Interviewer: The target is an SCP2 domain-containing protein from Chloroflexota: MSIPFPSDAWIKAMMEDLNQSQAYEEAAKNWEGDFYFVIEPGGSLDHTVILYMDLWHGKCREAYEVKDPEARQPAFWLSGPVQTWKKVMTRQLDPIQAMMTGQLRLRGNMAMVMKNVRAAKELVESCTRIPTIFPV

The starting nanobody, numbered sequentially along its chain, is: QVQLVESGGGMVQPGGSLRLSCAASGFTIGDSLLSWVRRAPGKGPEWVSDIIPVGGDIWYADSVKGRFTISRDNAKNTLYLQMNSLKPEDTALYYCARLDIEGDEVTEHWGQGTQVTVSS

The predicted pose of the binder on its target:
Amino acid sequence: MSIPFPSDAWIKAMMEDLNQSQAYEEAAKNWEGDFYFVIEPGGSLDHTVILYMDLWHGKCREAYEVKDPEARQPAFWLSGPVQTWKKVMTRQLDPIQAMMTGQLRLRGNMAMVMKNVRAAKELVESCTRIPTIFPV
Amino acid sequence: QVQLVESGGGMVQPGGSLRLSCAASGFTIGDSLLSWVRRAPGKGPEWVSDIIPVGGDIWYADSVKGRFTISRDNAKNTLYLQMNSLKPEDTALYYCARLDIEGDEVTEHWGQGTQVTVSS
């Protein structure tokens, strides 16, 4: 059964898959930093959705669809149109390239994120394992 | 070969200003992610500011936001850090750093640093 992206159900499925990934655990073993992923409208998506992940030492400790963005101060915000997110999540656009060219806009210590190329690629690998319905 | 040479450090009173320079050779400064990083006495490295190649998107650490400005001059292949309203807590050795990403390989290049001392 495919899961709509973006949604609370989707990001929880992502957390479950990621926490079973040995490759991600090894690549991100020293990582400390939480994210808001900001998905901007496109296709049948008519409003911005924000998804939260608490990424810590090779695990995701918490994930949900954000109702109040001011309830947390995450280390990073990564924003872009849902069409761009689909390209990254289906391996049509490299995530590091997307950030370096501004196709996904990153707020936070950019050098820390860019130094973790393998962890970023394993996050995308996890996305490809989730049966997903995109609004575009 | 890649080289980064910092200059412009010195002694200054609280509230003063300094402009640091980082002369780059062996690569084109506009094509790289570049950072200013500082090490205060007895502490590890603290990333102060980053600038990326496309659009010149910039990040500042909260401790320096509003006081420091990163910039680059592509014609001179030089990165700058304008430091205003300096505080004793800004005392550190300041480094210019380059992040080189090729495929899955990440390489860091660092200069030798320039000392900034803020004291009354």
């Amino acid at each position: 059964m495919s899961i709509p992206f973006p949604s609370d159900a989707w990001i929880k499925a992502m957390m479950e898959d990621l926490n079973q990934s040995q490759a991600y655990e090894e690549a991100a073993k020293n990582w400390e930093g939480d994210f808001y992923f900001v998905i901007e409208p496109g296709g049948s998506l008519d409003h911005t959705v924000i998804l939260y992940m608490d990424l810590w030492h090779g695990k995701c400790r918490e994930a949900y669809e954000v109702k109040d963005p001011e309830a947390r101060q995450p280390a990073f915000w990564l924003s872009g149109p849902v069409q761009t997110w689909k390209k990254v999540m289906t391996r049509q656009l490299d995530p590091i390239q997307a950030m370096m060219t501004g196709q996904l806009r990153l707020r936070g210590n950019m050098a820390m994120v860019m130094k973790n190329v393998r962890a970023a690629k394993e996050l995308v690998e996890s996305c490809t394992r989730i049966p997903t319905i995109f609004p575009v | 070969q890649v080289q980064l040479v910092e200059s412009g450090g010195g002694m200054v009173q609280p509230g003063g200003s300094l402009r640091l320079s980082c002369a780059a050779s062996g690569f084109t400064i506009g094509d790289s992610l570049l950072s200013w990083v500082r090490r205060a006495p007895g502490k590890g490295p603290e990333w102060v500011s980053d600038i990326i190649p496309v659009g010149g998107d910039i990040w500042y650490a909260d401790s320096v936001k509003g006081r420091f400005t990163i910039s680059r001059d592509n014609a001179k292949n030089t990165l700058y850090l304008q430091m205003n309203s300096l505080k004793p807590e800004d005392t550190a050795l300041y480094y210019c750093a380059r992040l080189d990403i090729e495929g899955d390989e990440v390489t860091e290049h660092w200069g030798q640093g320039t000392q900034v001392t803020v004291s009354s």

Designer: All structures and binding effects here are computed, and would need experiments to confirm them.

Interviewer: The first trial is I52F, in the binder's CDR2, where Ile52 rests against the target's Met110. Which way does predicted affinity move?

Designer: Sharply downward. The variant has no reliable modelled placement on the target, so there are no new contacts to read. The rigid phenyl ring may be too bulky for this spot. The starting sequence remains the working design.

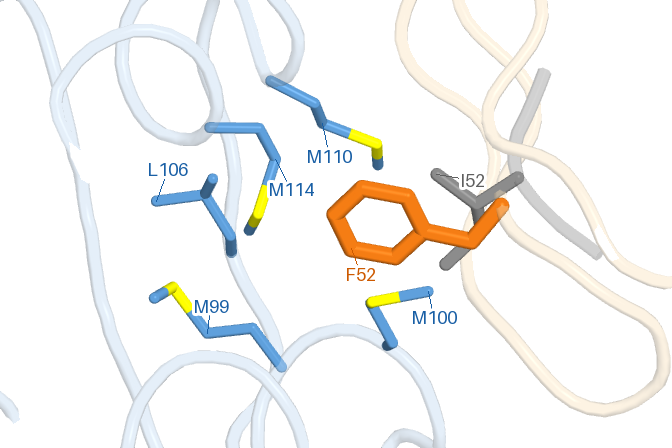
I52F near target Met100, Leu106 and Met110, with the old side chain gray, the new one orange and target residues blue. The close-ups each come from a single predicted structure, whose polar contacts are dashed; the text goes by what most predictions agree on, which may be fewer bonds.

Interviewer: Binder Asp57, also in CDR2, only grazes target Arg105 and Met110. Tell me what D57M does to affinity.

Designer: It raises the predicted affinity. Met57 lies against target Gly102 and Met110, and binder Ile52 picks up target Met100. A flexible, nonpolar side chain probably suits this methionine-rich surface better than a short, charged one. D57M joins the working design.

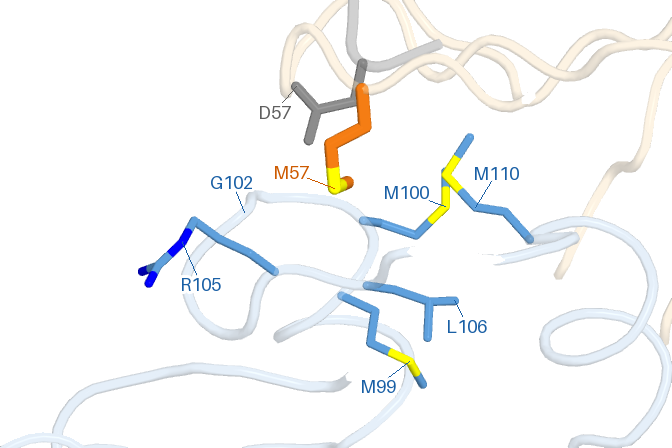
D57M with target Gly102, Arg105 and Met110.

Interviewer: In CDR2, binder Asp50 touches target Met110 and Ala111 and hydrogen-bonds to their backbone. Is the D50V variant worse at binding than the working design?

Designer: Yes, far worse in the prediction. Val50 still touches Ala111, but its side chain cannot form hydrogen bonds. Binder Trp47 gains target Lys115 and binder Met57 gains target Leu106, which apparently cannot make up for the lost bonds. Asp50 stays.

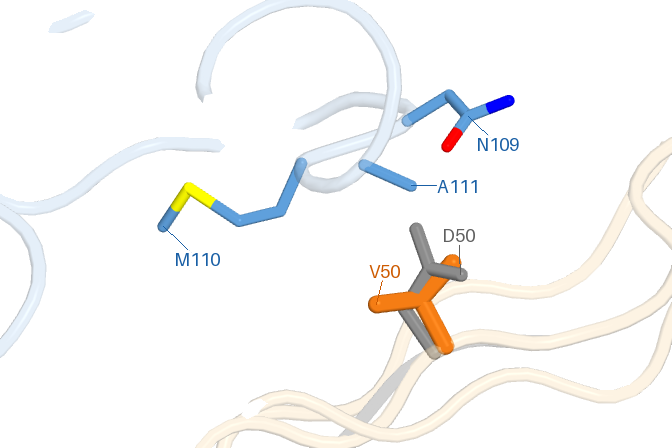
D50V beside target Asn109, Met110 and Ala111.

Interviewer: In CDR3, binder Ile101 sits against target Ile96 and Met114. Does I101Y weaken or strengthen the grip?

Designer: It strengthens the modelled grip. Tyr101 lies against target Asp94, Ile96 and Val117, and hydrogen-bonds to Asp94. The broad ring plausibly covers this patch better, though other contacts shift too: binder Val106 gains target Met114, while binder Leu99 loses target Lys115. The swap is carried forward.

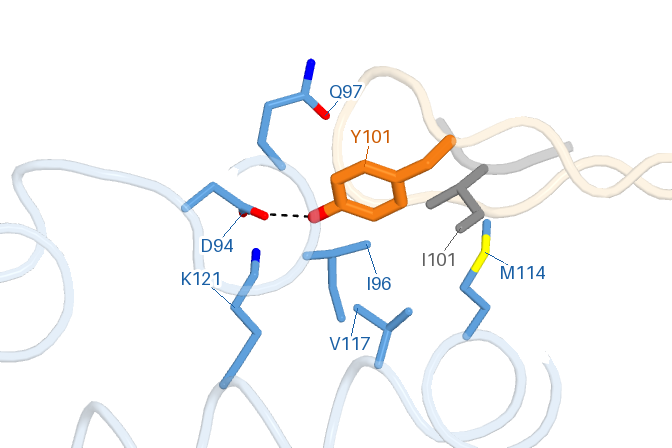
I101Y among target Asp94, Ile96, Met114 and Val117.

Interviewer: Binder Ile52 now touches target Met100 and Met110. Is the binder improved by I52Q?

Designer: It appears so, as predicted binding gets better. Gln52 keeps the Met110 contact and adds a hydrogen bond to the backbone of target Leu106. Unlike phenylalanine, glutamine is slim and flexible, which may let it fit here and reach a polar partner. The working design takes on I52Q.

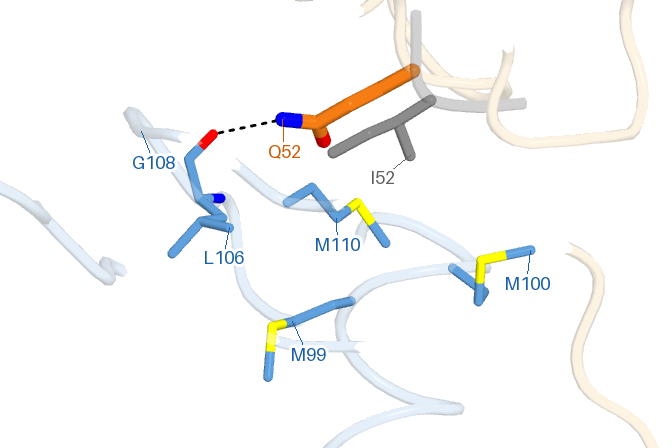
I52Q with target Met100, Leu106 and Met110.

Interviewer: Binder Tyr101 now touches target Gln97 as well as Asp94, Ile96 and Val117. Which direction does affinity move with Y101W?

Designer: Nowhere much; the prediction stays put. Trp101 covers the same residues and hydrogen-bonds to Gln97 instead of Asp94. Binder Asp104 loses both its salt bridge to target Lys121 and its close approach to the like-charged Asp94. Either ring seems to serve, and Tyr101 is retained.

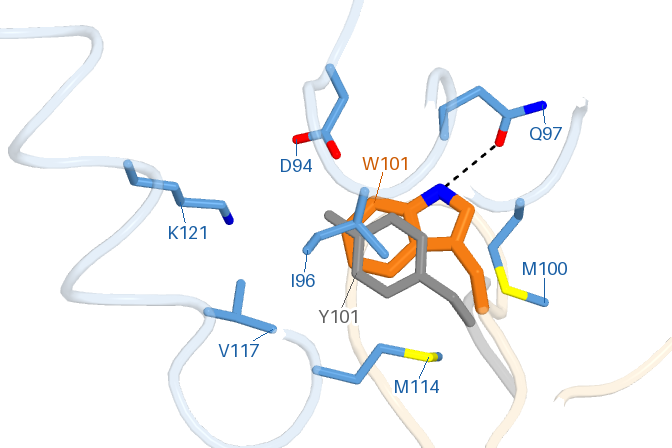
Y101W near target Asp94, Ile96, Gln97 and Val117.

Interviewer: In CDR1, binder Leu33 nestles against target Met110, Ala111 and Met114. Tell me what L33V does to affinity.

Designer: It leaves the computed affinity about the same. Val33 keeps both methionines and trades Ala111 for target Met100, so a smaller nonpolar side chain seems able to do a similar job. The working design keeps Leu33.

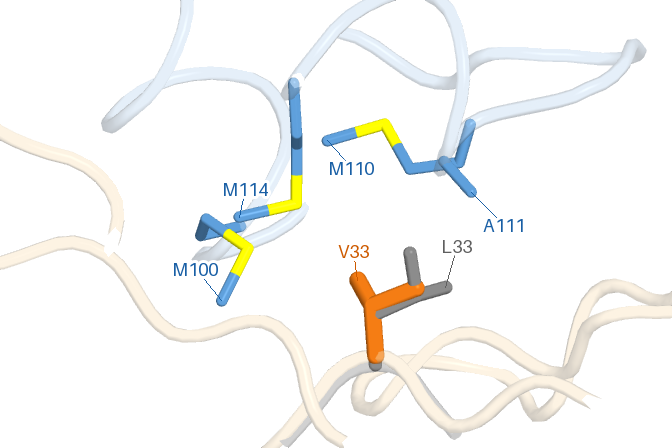
L33V among target Met100, Met110, Ala111 and Met114.

Interviewer: Y101F removes the hydroxyl from binder Tyr101, which hydrogen-bonds to target Asp94. Does this variant bind worse than the working design?

Designer: No, they are predicted to be comparable. Phe101 lies against target Asp94, Ile96 and Gln97, without the hydrogen bond or the contact with target Val117. Since phenylalanine, tyrosine and tryptophan fare alike, the gain over isoleucine probably comes from the aromatic ring. Tyr101 stays.

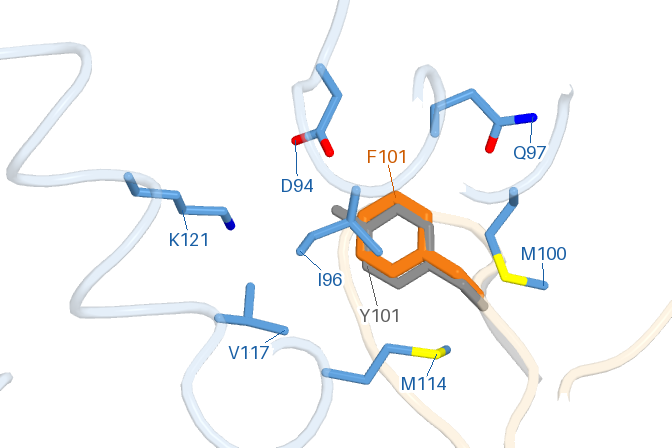
Y101F with target Asp94, Ile96, Gln97 and Val117.

Interviewer: Binder Glu102, in CDR3, has no lasting contact with the target. Does E102S weaken or strengthen the grip?

Designer: Neither; the expected grip is essentially unchanged. Ser102 finds no regular partner either, which suggests that charge and length matter little here. The swap is not carried forward.

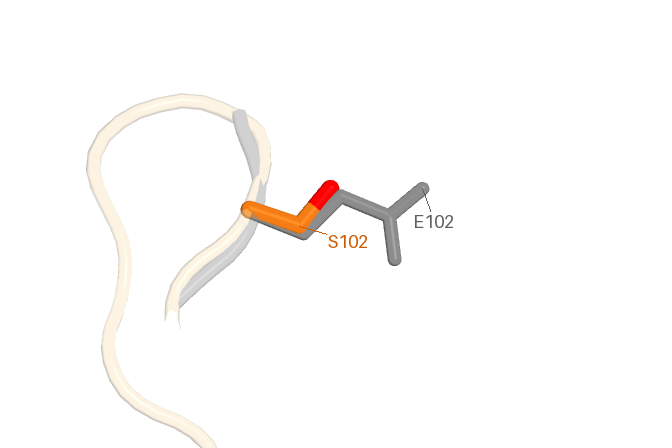
E102S, with no target residue close enough to be drawn.

Interviewer: Binder Trp59, in CDR2, lies on the target loop at Gly108 and Asn109. Is the binder improved by W59Q?

Designer: It appears not; predicted binding worsens greatly. Gln59 touches target Arg107 and Gly108 but loses Asn109, and binder Asp50 loses its hydrogen bond to target Ala111. Glycine leaves the backbone exposed, so a flat indole may rest well there and steady neighbouring contacts. Trp59 is kept.

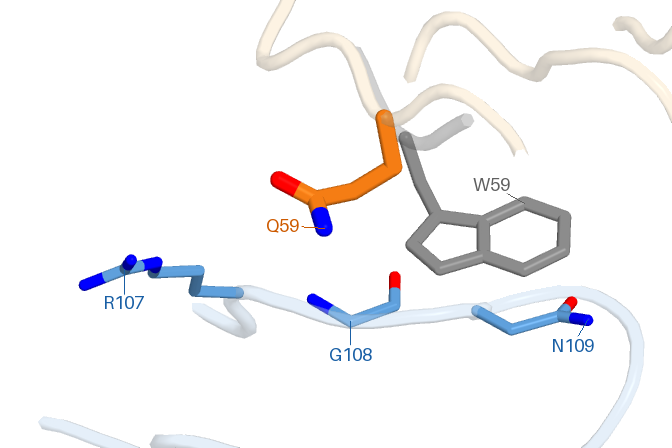
W59Q beside target Arg107, Gly108 and Asn109.

Interviewer: L33Y replaces the binder leucine that meets target Met110, Ala111 and Met114. Which way does affinity move?

Designer: Steeply downward, by the prediction. Tyr33 keeps those contacts, adds target Met100 and hydrogen-bonds to the Ala111 backbone. However, binder Asp50 loses its own bond to Ala111, binder Gln52 loses Met110, and binder Pro53 loses Met100. The ring probably crowds its neighbours in a space that suits leucine or valine. Leu33 remains.

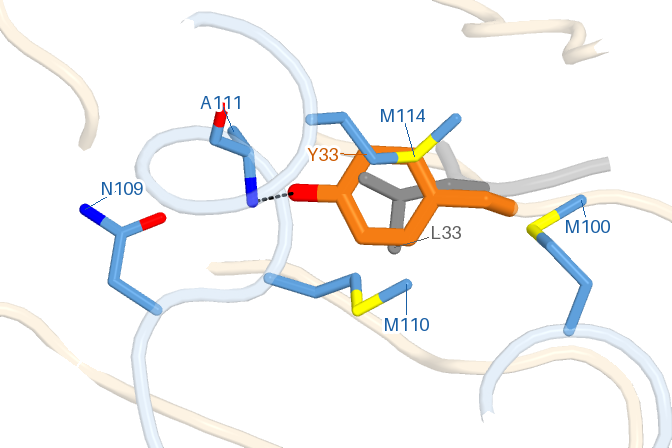
L33Y with target Met100, Met110, Ala111 and Met114.

Interviewer: Binder Asp100, in CDR3, only brushes the target's Met100 and Met114. Tell me what D100M does to affinity.

Designer: It leaves predicted affinity essentially unchanged. The new methionine makes only glancing contact with target Met114, so it seems to bury too little surface to help. The working design keeps Asp100.

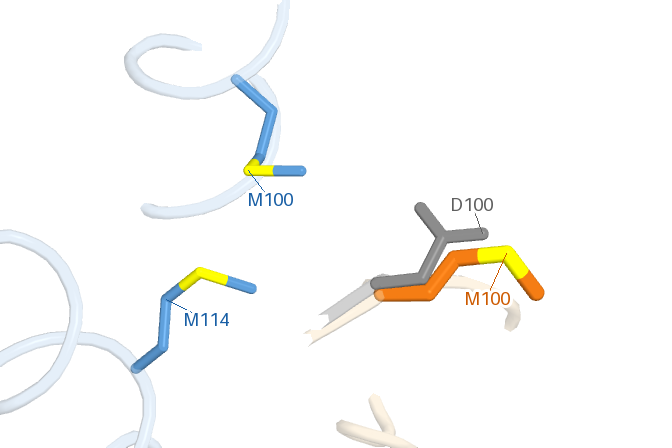
The binder's D100M swap near target Met100 and Met114.

Interviewer: In CDR3, binder Asp104 forms a salt bridge with target Lys121 but sits near the negative target Asp94. Is the D104K variant worse at binding?

Designer: No, the two are comparable in the model. Lys104 only skims target Asp94 and Val117. Losing the salt bridge may be offset by relief from repulsion, or both effects may be small. Asp104 stays.

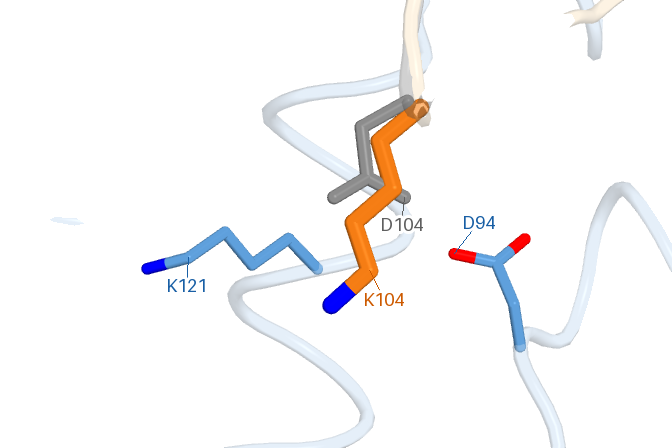
D104K with target Asp94 and Lys121.

Interviewer: D50G removes the binder side chain that hydrogen-bonds to the backbone of target Met110 and Ala111. Does that weaken or strengthen the grip?

Designer: It greatly weakens the predicted grip. Gly50 hardly reaches Met110, and binder Leu33 slips off target Ala111 and Met114 onto target Met100. Binder Gln52 gains backbone hydrogen bonds to target Met99 and Leu104, but these seem a poor replacement for the aspartate's. The swap is dropped.

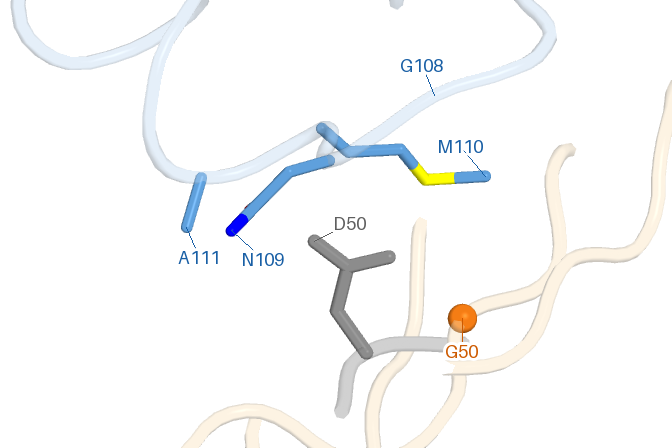
D50G near target Asn109, Met110 and Ala111.

Interviewer: D100V puts a branched side chain where binder Asp100 lightly touches target Met100 and Met114. Does it improve the binder?

Designer: It appears not; computed binding is about the same. Val100 scarcely meets Met114. As with methionine, the position seems too peripheral to reward a nonpolar side chain, and the working design is unchanged.

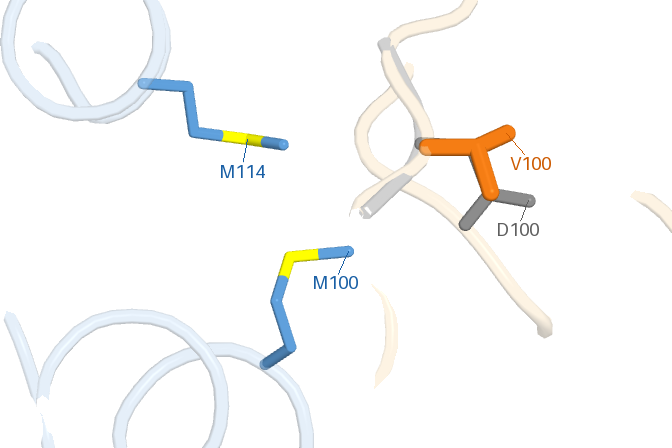
The binder's D100V swap beside target Met100 and Met114.

Interviewer: D50R reverses the charge of binder Asp50, at the backbone of target Met110 and Ala111. In which direction does affinity move?

Designer: Far downward, as modelled. Arg50 touches Met110 without the hydrogen bonds, and binder Leu33 and Gln52 shift much as they do with glycine. Met110 and Ala111 begin a target helix, where free backbone NH groups typically welcome a carboxylate. That would explain why valine, glycine and arginine all fare badly. Asp50 is retained.

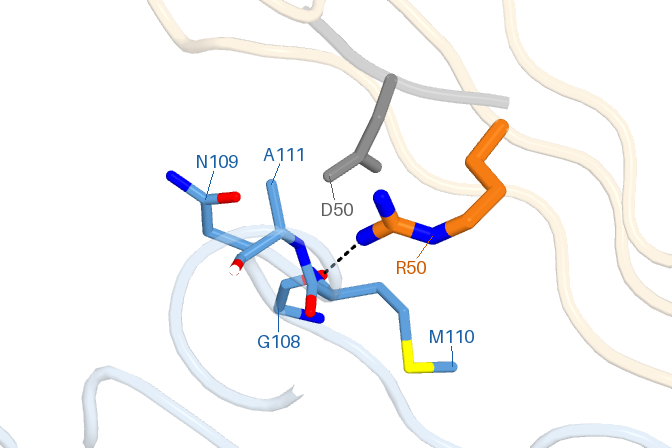
D50R with target Gly108, Asn109, Met110 and Ala111.

Interviewer: Which design comes out best overall?

Designer: The one carrying D57M, I101Y and I52Q. It is predicted to bind far better than the start, with a confidently modelled interface.

Its sequence is: QVQLVESGGGMVQPGGSLRLSCAASGFTIGDSLLSWVRRAPGKGPEWVSDIQPVGGMIWYADSVKGRFTISRDNAKNTLYLQMNSLKPEDTALYYCARLDYEGDEVTEHWGQGTQVTVSS

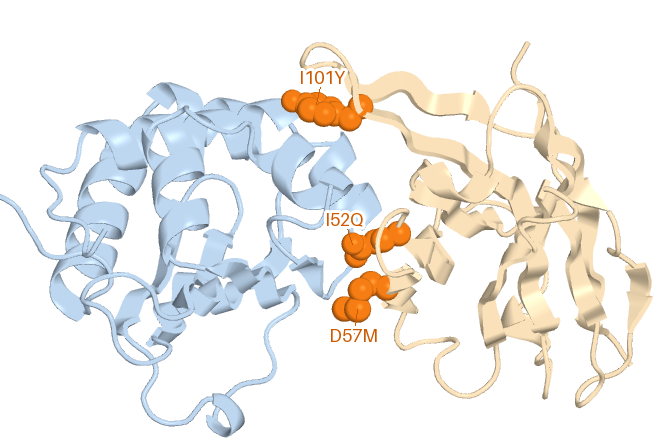
The whole final complex, with the target pale blue, the binder pale orange and the side chains that differ from the start as orange spheres.

Interviewer: What does this target want from a binder?

Designer: The predictions favor hydrogen bonds to its exposed backbone, surrounded by well-fitted nonpolar contacts. Binder Asp50 bonds to the helix start at target Met110 and Ala111, and binder Gln52 to the strand at target Leu106. Around them, the binder does best with tryptophan at 59 over the target's Gly108 loop, leucine or valine at 33, and an aromatic ring at 101 against target Ile96 and Gln97. Methionine is preferred to aspartate at binder position 57, though its partner shifts, ending at target Arg107.

The swaps tried at binder positions 100, 102 and 104 make little predicted difference. What the predictions warn against in the binder is replacing Asp50, giving up the ring of Trp59, or putting bulky aromatics at 33 or 52.